Side-chain substitutions in a minibinder for a DUF222 protein

The target is a DUF222 domain-containing protein from Mycobacteriaceae.

Target sequence, possibly a single domain of the protein: MNEEESAVIDPTSAEALDEARTDISAARDAEAAGDAIHCHQYAQSAIDYAATTLLDPAATDREVVAARYYLREGFSLNGQADLCGVDSINTEREADSLSEEDRQWLDDYLSQRSHDTNRRHDFSHGR

Starting minibinder sequence: SELTEEWRELAEELLDRAERSPDPRFGLAYAINQLIDIAFEEGGASLSEVREAVRELKEEFEERFRAAQ

This is the structural model for those sequences.
């Protein structure tokens, strides 16, 4: 029952997105271990967080694009790949709407390994 | 907005499916993702236009879901 900090209680768009990425990594690990129950639990959680980012009016364009990526990954890992079966041409069109800096951020963000190099001090509360 | 009437008709159909889904929140996420894909595939809509339409869909879904209670 700690209320000593007025820290953000609800996740920001960036925090929800990072939770989605973490959950996708955990779901992939569970899938590789043959643990379908935990894979689906993590995949469902990732869908939840990615949807939170996707619908947050404060989300930046690059965050929306990343959120859609994790939403699709979550559907696939949850055994619902037919729900995310779309032509990937939209990924290029979405990325083309981003600035060069944001495209670089997106490429780096989506390719970042979840264990050893996944440091998040740069996503800190920018308010 | 260059979102067409055809797109809006599909949105209504997908929202209806989401409401009937065993997990309506999951169904909503699916519908939104599919509608965004279609909007970009057809062209003409900016990311901000698509995001505005998604917000409207969420509001409509919540209103219909509440009314069904």

All structures and binding outcomes here are computed predictions, and none comes from an assay.

Is binding lost with F40Y? In the starting design, the first parent, F40 on helix 2 rests against the target's N90, R93 and E94 and has a backbone hydrogen bond with R93. No, predicted binding is gained. Y40 keeps that bond and the packing with N90 and E94, and adds a hydrogen bond to E94. Elsewhere, binder Q34 gains a hydrogen bond to the backbone of target L83. Tyrosine probably suits this polar patch because it keeps the ring while offering a hydroxyl to a carboxylate. This variant becomes the parent.

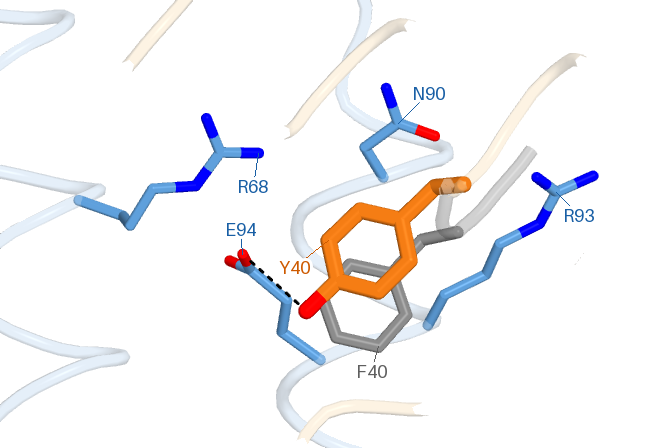
F40Y is shown with the old side chain in gray, the new one in orange, and target residues R68, N90, R93 and E94 in blue. Only one of the repeated predictions is pictured each time, with dashes for its possible hydrogen bonds; the text counts only contacts that most of the models share.

Does R55Q make the binder bind the target better? The parent's R55, on helix 3, only grazes target P57. Yes, predicted binding goes up sharply. Q55 settles against P57 and hydrogen-bonds to the backbone of target L55, and binder K58 gains a hydrogen bond to that backbone too. The shorter, neutral amide may fit the end of this target helix better than a long, charged arginine. The parent now carries F40Y/R55Q.

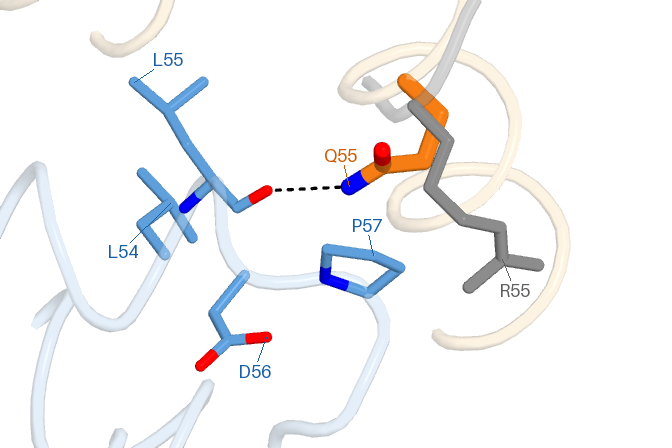
R55Q is shown beside target residues L54, L55, D56 and P57.

Would the Y30I variant be a stronger or a weaker candidate for binding the target? Y30, on binder helix 2, lies against the target's F75 and L83. Weaker, the prediction suggests. I30 reaches F75 but not L83. Binder A29 and I32 pick up packing, but the salt bridge from binder R25 to target D48 is among the contacts lost. A short, branched side chain probably cannot span this hydrophobic patch as a ring does. The parent keeps Y30.

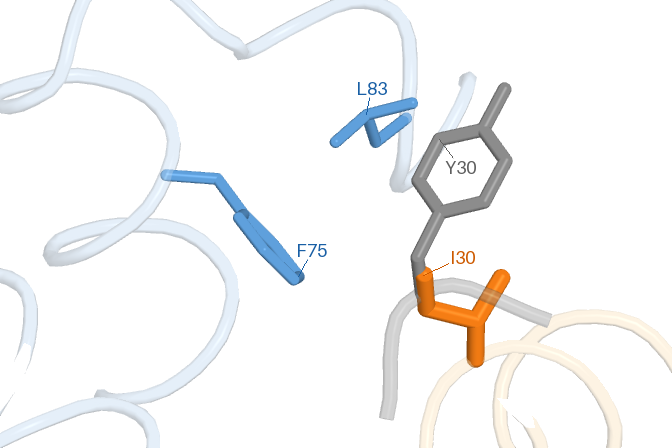
Y30I is shown with the target's F75 and L83.

Is binding lost with N33F? The parent's N33, in the middle of helix 2, hydrogen-bonds with target R68 and nestles against L71 and F75. Yes, predicted binding declines steeply. The variant cannot be placed reliably on the target, so its contacts are unknown. Despite the hydrophobic neighbors, the site likely depends on asparagine's hydrogen bonding, and a phenyl ring may also crowd it. N33 stays.

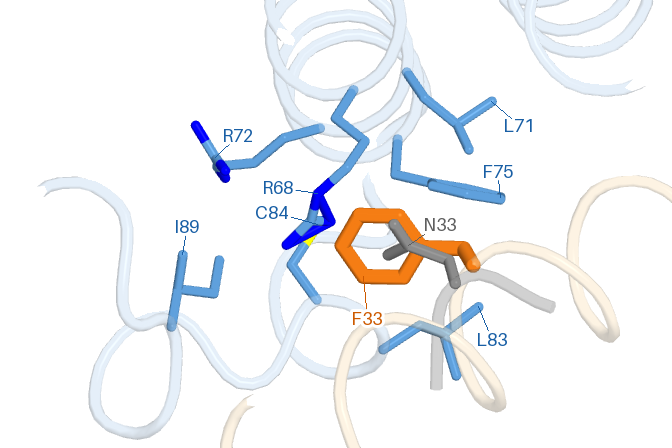
N33F is shown among target residues including R68, L71, R72 and F75.

Does F26A improve binding to the target? F26, on binder helix 2, contacts the target's I47, F75 and Q80. No, the variant is predicted to bind worse. A26 makes no lasting contact, and binder L47 loses touch with target V65. A methyl group is presumably too small to cover the largely hydrophobic surface that the ring buries. The parent keeps F26.

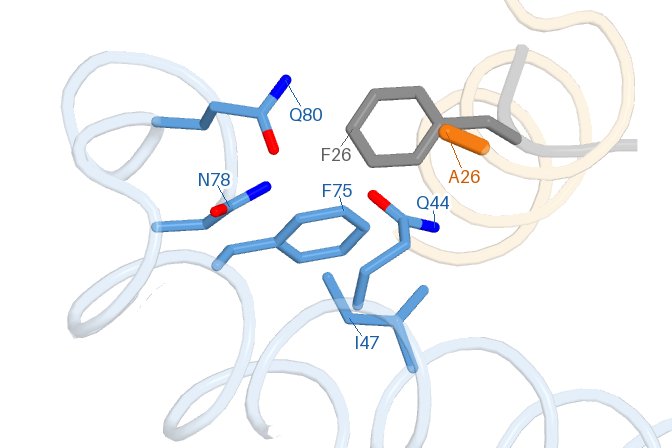
F26A is shown with target residues Q44, I47, F75, N78 and Q80.

Would K58R make a stronger or a weaker candidate? The parent's K58, on helix 3, leans on target L55 and hydrogen-bonds to its backbone. Neither; it seems equivalent in the prediction. R58 makes the same contacts, probably because both residues offer a long aliphatic stem ending in a positively charged hydrogen-bond donor. The substitution is not carried forward.

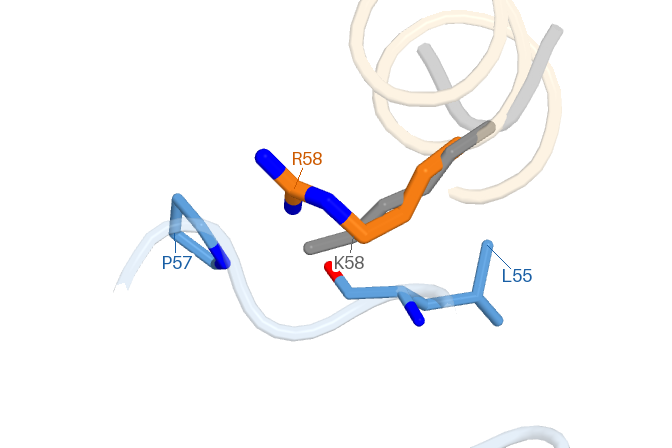
K58R is shown next to the target's L55 and P57.

Is binding lost with G44E? G44 sits in the loop between binder helices 2 and 3 and just brushes target R93. No, predicted binding is preserved. Glutamate could in principle pair with that arginine, but E44 forms no persistent contact with the target. It may simply point into solvent, where it costs little and adds little. The parent is unchanged.

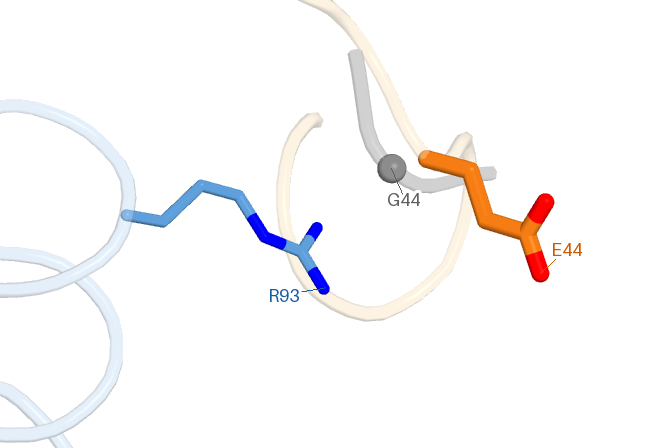
G44E is shown with target R93.

Does I32V help the binder hold the target? I32, on binder helix 2, presses against target L55. No, modelled binding is worse. V32 touches both L54 and L55 of the target, but binder N33 loses its packing with target F75, and binder L47 its packing with target V65 and S97. Trimming the side chain by one carbon may shift how the helices sit, at a cost farther along the interface. I32 is retained.

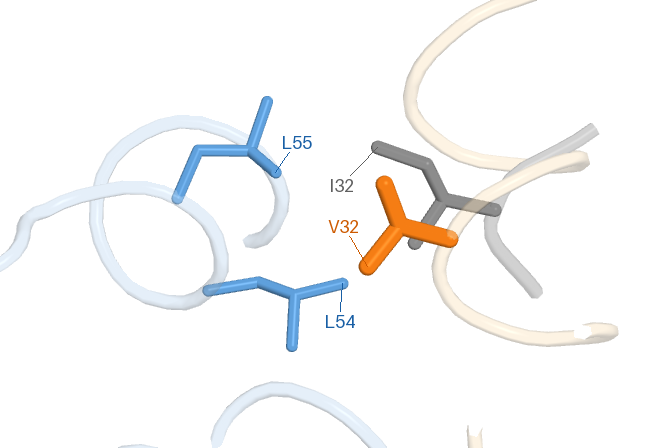
I32V is shown beside target residues L54 and L55.

Is the D37T variant predicted to be a stronger or a weaker candidate for binding the target? The parent's D37, on helix 2, forms salt bridges with the target's R68 and R72 and a hydrogen bond with N90. Much weaker, by the prediction. No dependable bound arrangement emerges. Threonine can hydrogen-bond but carries no charge, so the likely cause is that the arginines lose their negative partner. The parent keeps D37.

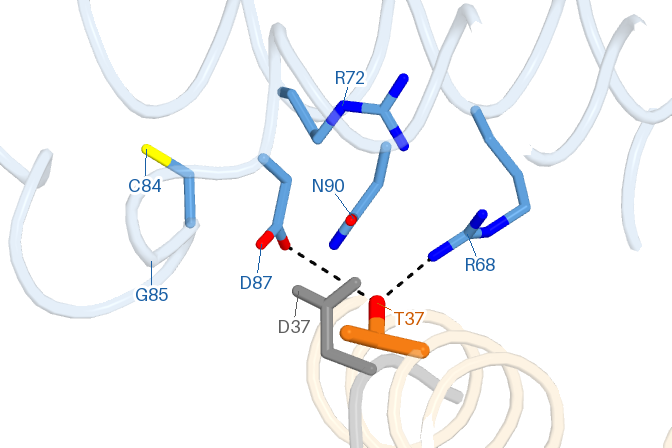
D37T is shown among target residues including R68, R72, D87 and N90.

Is binding lost with D37K? This puts lysine in place of the same binder aspartate that engages target R68, R72 and N90. Yes, computed binding falls a long way, and again the binder's position on the target is uncertain. Lysine removes the negative charge and probably repels the arginines as well. Together with D37T, this suggests that the site needs an acid, and D37 remains.

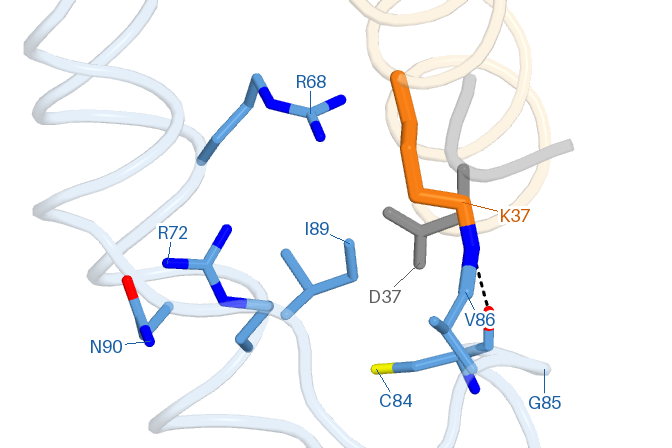
D37K is shown with target residues including R68, R72, I89 and N90.

Does A45E make the design bind better? A45, in the binder loop after helix 2, has only a glancing contact with target R93. No, it is predicted to bind far worse. E45 still hardly meets R93, while nearby binder L47 loses its packing with target V65 and S97. The larger, charged residue may disturb the turn into helix 3, though the contacts do not explain so large a drop. The variant is set aside.

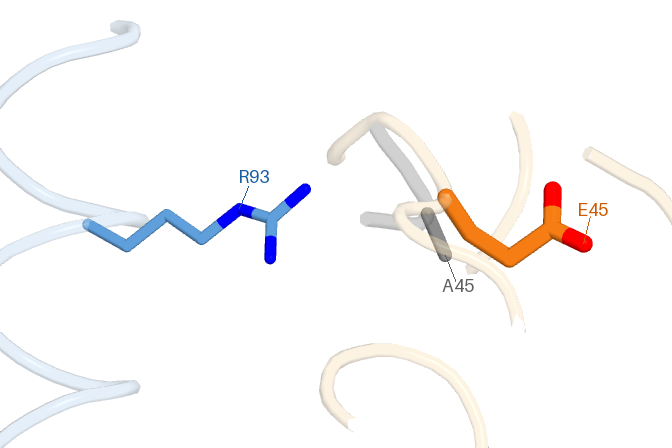
A45E is shown alongside the target's R93.

Would I36Q give a stronger or a weaker candidate? The parent's I36, on helix 2, lies along target R68. A far weaker one, it seems from the prediction, with no trustworthy placement on the target. Arginine has a hydrocarbon stem beneath its charged tip, and isoleucine plausibly gives it nonpolar support that a flexible, polar glutamine cannot. I36 stays.

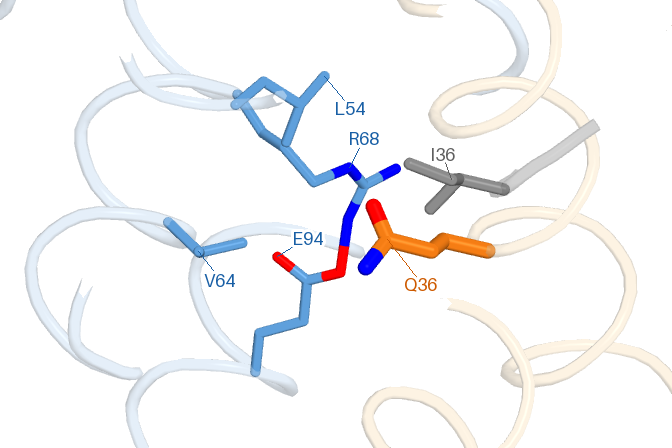
I36Q is shown with target residues L54, V64, R68 and E94.

Is binding lost with Y40L? In the current parent, Y40 on helix 2 covers the target's N90, R93 and E94 and hydrogen-bonds to E94. Yes, predicted binding declines greatly. L40 keeps only the packing with E94. Binder Y30 gains a hydrogen bond to the backbone of target L83, but other contacts go, including the salt bridge from binder R25 to target D48. Comparing leucine, phenylalanine and tyrosine suggests that the ring supplies breadth of contact and the hydroxyl an extra anchor. The parent keeps Y40.

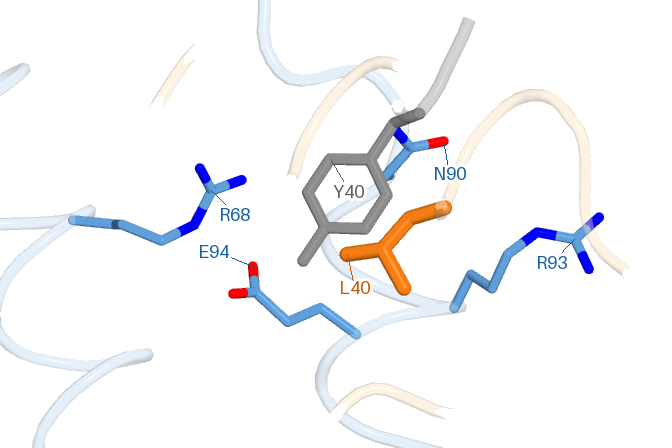
Y40L is shown beside the target's R68, N90, R93 and E94.

Does Y30N strengthen binding? It replaces the helix 2 tyrosine that rests on target F75 and L83 with a small amide. No, expected binding is far worse. N30 still touches both residues, and binder A29 and I32 gain packing, but binder N33, Y40 and L47 each lose some. Touching the patch is apparently not enough. Since isoleucine costs less here, nonpolar surface probably matters as well as size. Y30 remains.

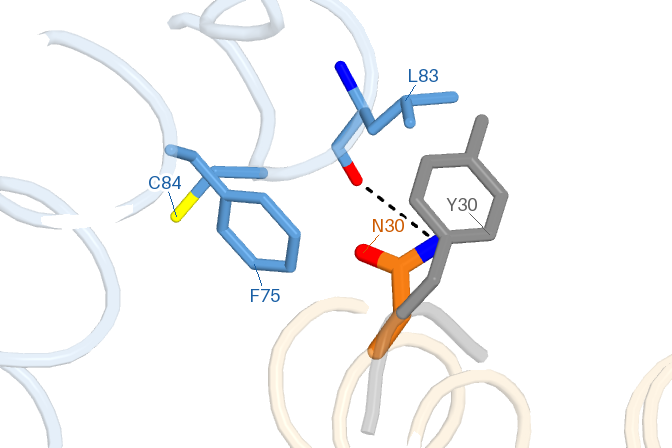
Y30N is shown with target residues F75, L83 and C84.

Would the L28V variant be a stronger or a weaker binder? The parent's L28, on helix 2, only skims target L55. Weaker, as modelled. V28 has no stable target contact, and binder L47 parts from target S97. These small changes explain little. Valine, branched close to the backbone, favors helices less than leucine and may unsettle the binder's own fold. L28 is retained.

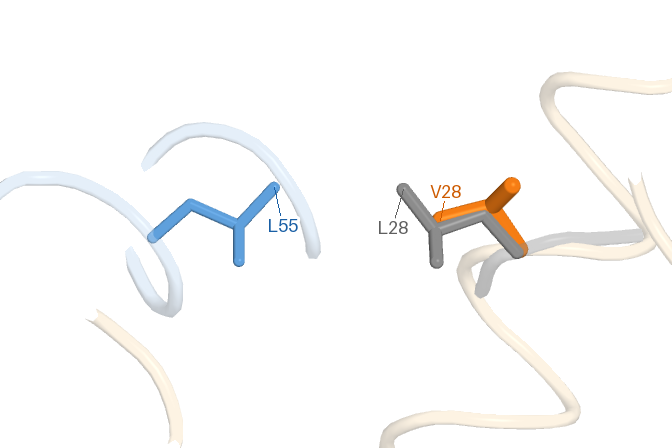
L28V is shown with target L55.

Is binding lost with Q34W? In the current parent, Q34 on helix 2 makes only marginal contact with target L83. Yes, predicted binding drops heavily, and no convincing complex is found. A residue that contributes little contact can still have little room around it, and the bulky indole may collide with the target near L83. The parent keeps Q34.

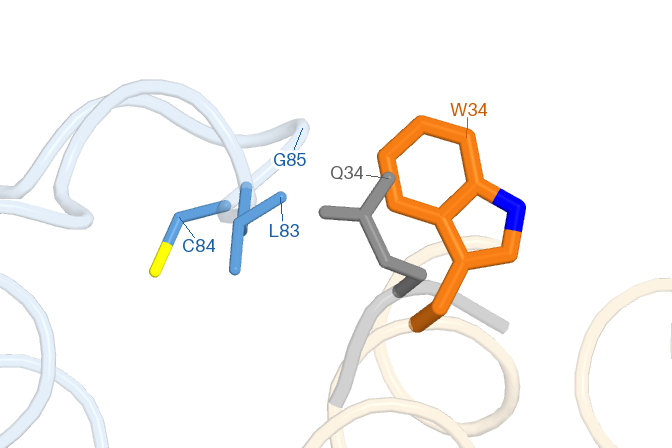
Q34W is shown next to the target's L83, C84 and G85.

Does L47G make the binder bind the target better? L47, near the start of binder helix 3, tucks against the target's D61, V65 and S97. No, computed binding is much worse. G47 holds no consistent contact. Binder A29, I32 and D37 gain some packing, while binder N33, Y40 and R51 lose some. Removing the side chain probably takes away an anchor, and glycine's flexibility may also loosen the helix. L47 stays.

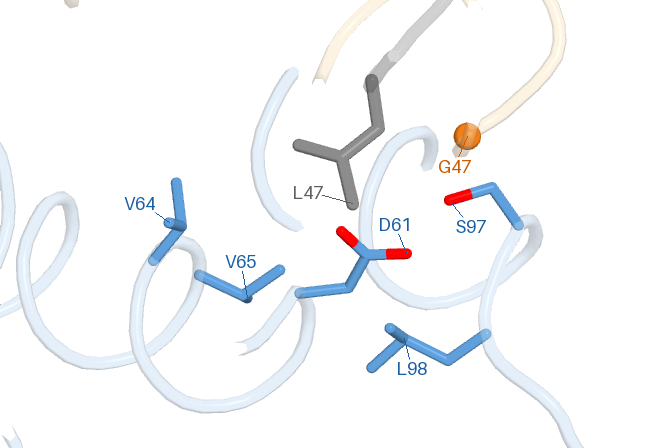
L47G is shown with target residues D61, V64, V65, S97 and L98.

Would N33T be a stronger or a weaker candidate? It exchanges the helix 2 asparagine, which bonds to target R68 and fits against L71 and F75, for another small polar residue. Far weaker, the prediction indicates. The variant has no well-defined position on the target and is not kept. Since both threonine and phenylalanine fare badly, the site likely needs the particular reach and hydrogen-bond geometry of asparagine's amide.

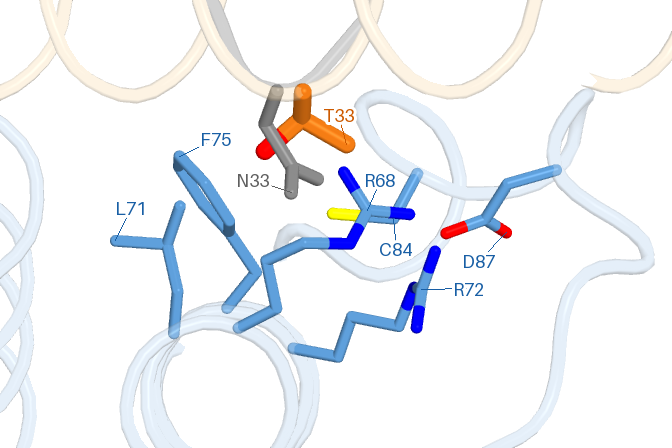
N33T is shown among target residues including R68, L71, R72 and F75.

The best design overall is F40Y/R55Q, which has a confidently modelled interface and is predicted to bind far better than the starting design.

Its sequence is: SELTEEWRELAEELLDRAERSPDPRFGLAYAINQLIDIAYEEGGASLSEVREAVQELKEEFEERFRAAQ

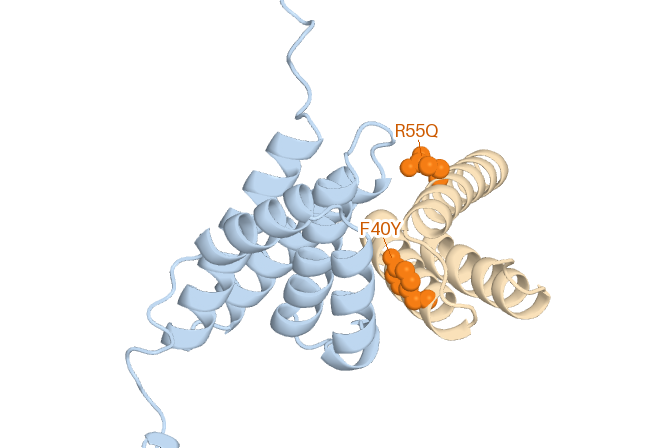
The whole final complex is shown with the target in pale blue, the binder in pale orange, and the side chains changed by F40Y/R55Q as orange spheres.

For this target, the predictions favor a binder whose helix 2 closely complements the surface around the target's R68 and R72. That means aspartate at binder position 37 to pair with the arginines, asparagine at 33 to hydrogen-bond with R68, and a nonpolar isoleucine at 36 to lie along it. Aromatic residues are favored on either side. Binder F26 and Y30 cover the hydrophobic patch around target F75, while tyrosine at 40 combines a broad ring with a hydrogen bond to target E94.

On binder helix 3, the predictions favor leucine at 47 against target V65 and its neighbors, glutamine at 55 to bond with the backbone of target L55, and either lysine or arginine at 58 to do the same. Binder R25 and R51 form modelled salt bridges with target D48 and D61, respectively, though no variant tests their importance.

The predictions argue against removing or reversing the charge at binder position 37, replacing the asparagine at 33, putting a polar residue at 36, or shrinking the side chains at 26, 30, 32, 40 and 47. They also call for care where direct contact is sparse: glutamate is tolerated at binder position 44, but valine at 28 lowers predicted binding, and tryptophan at 34 or glutamate at 45 lowers it greatly.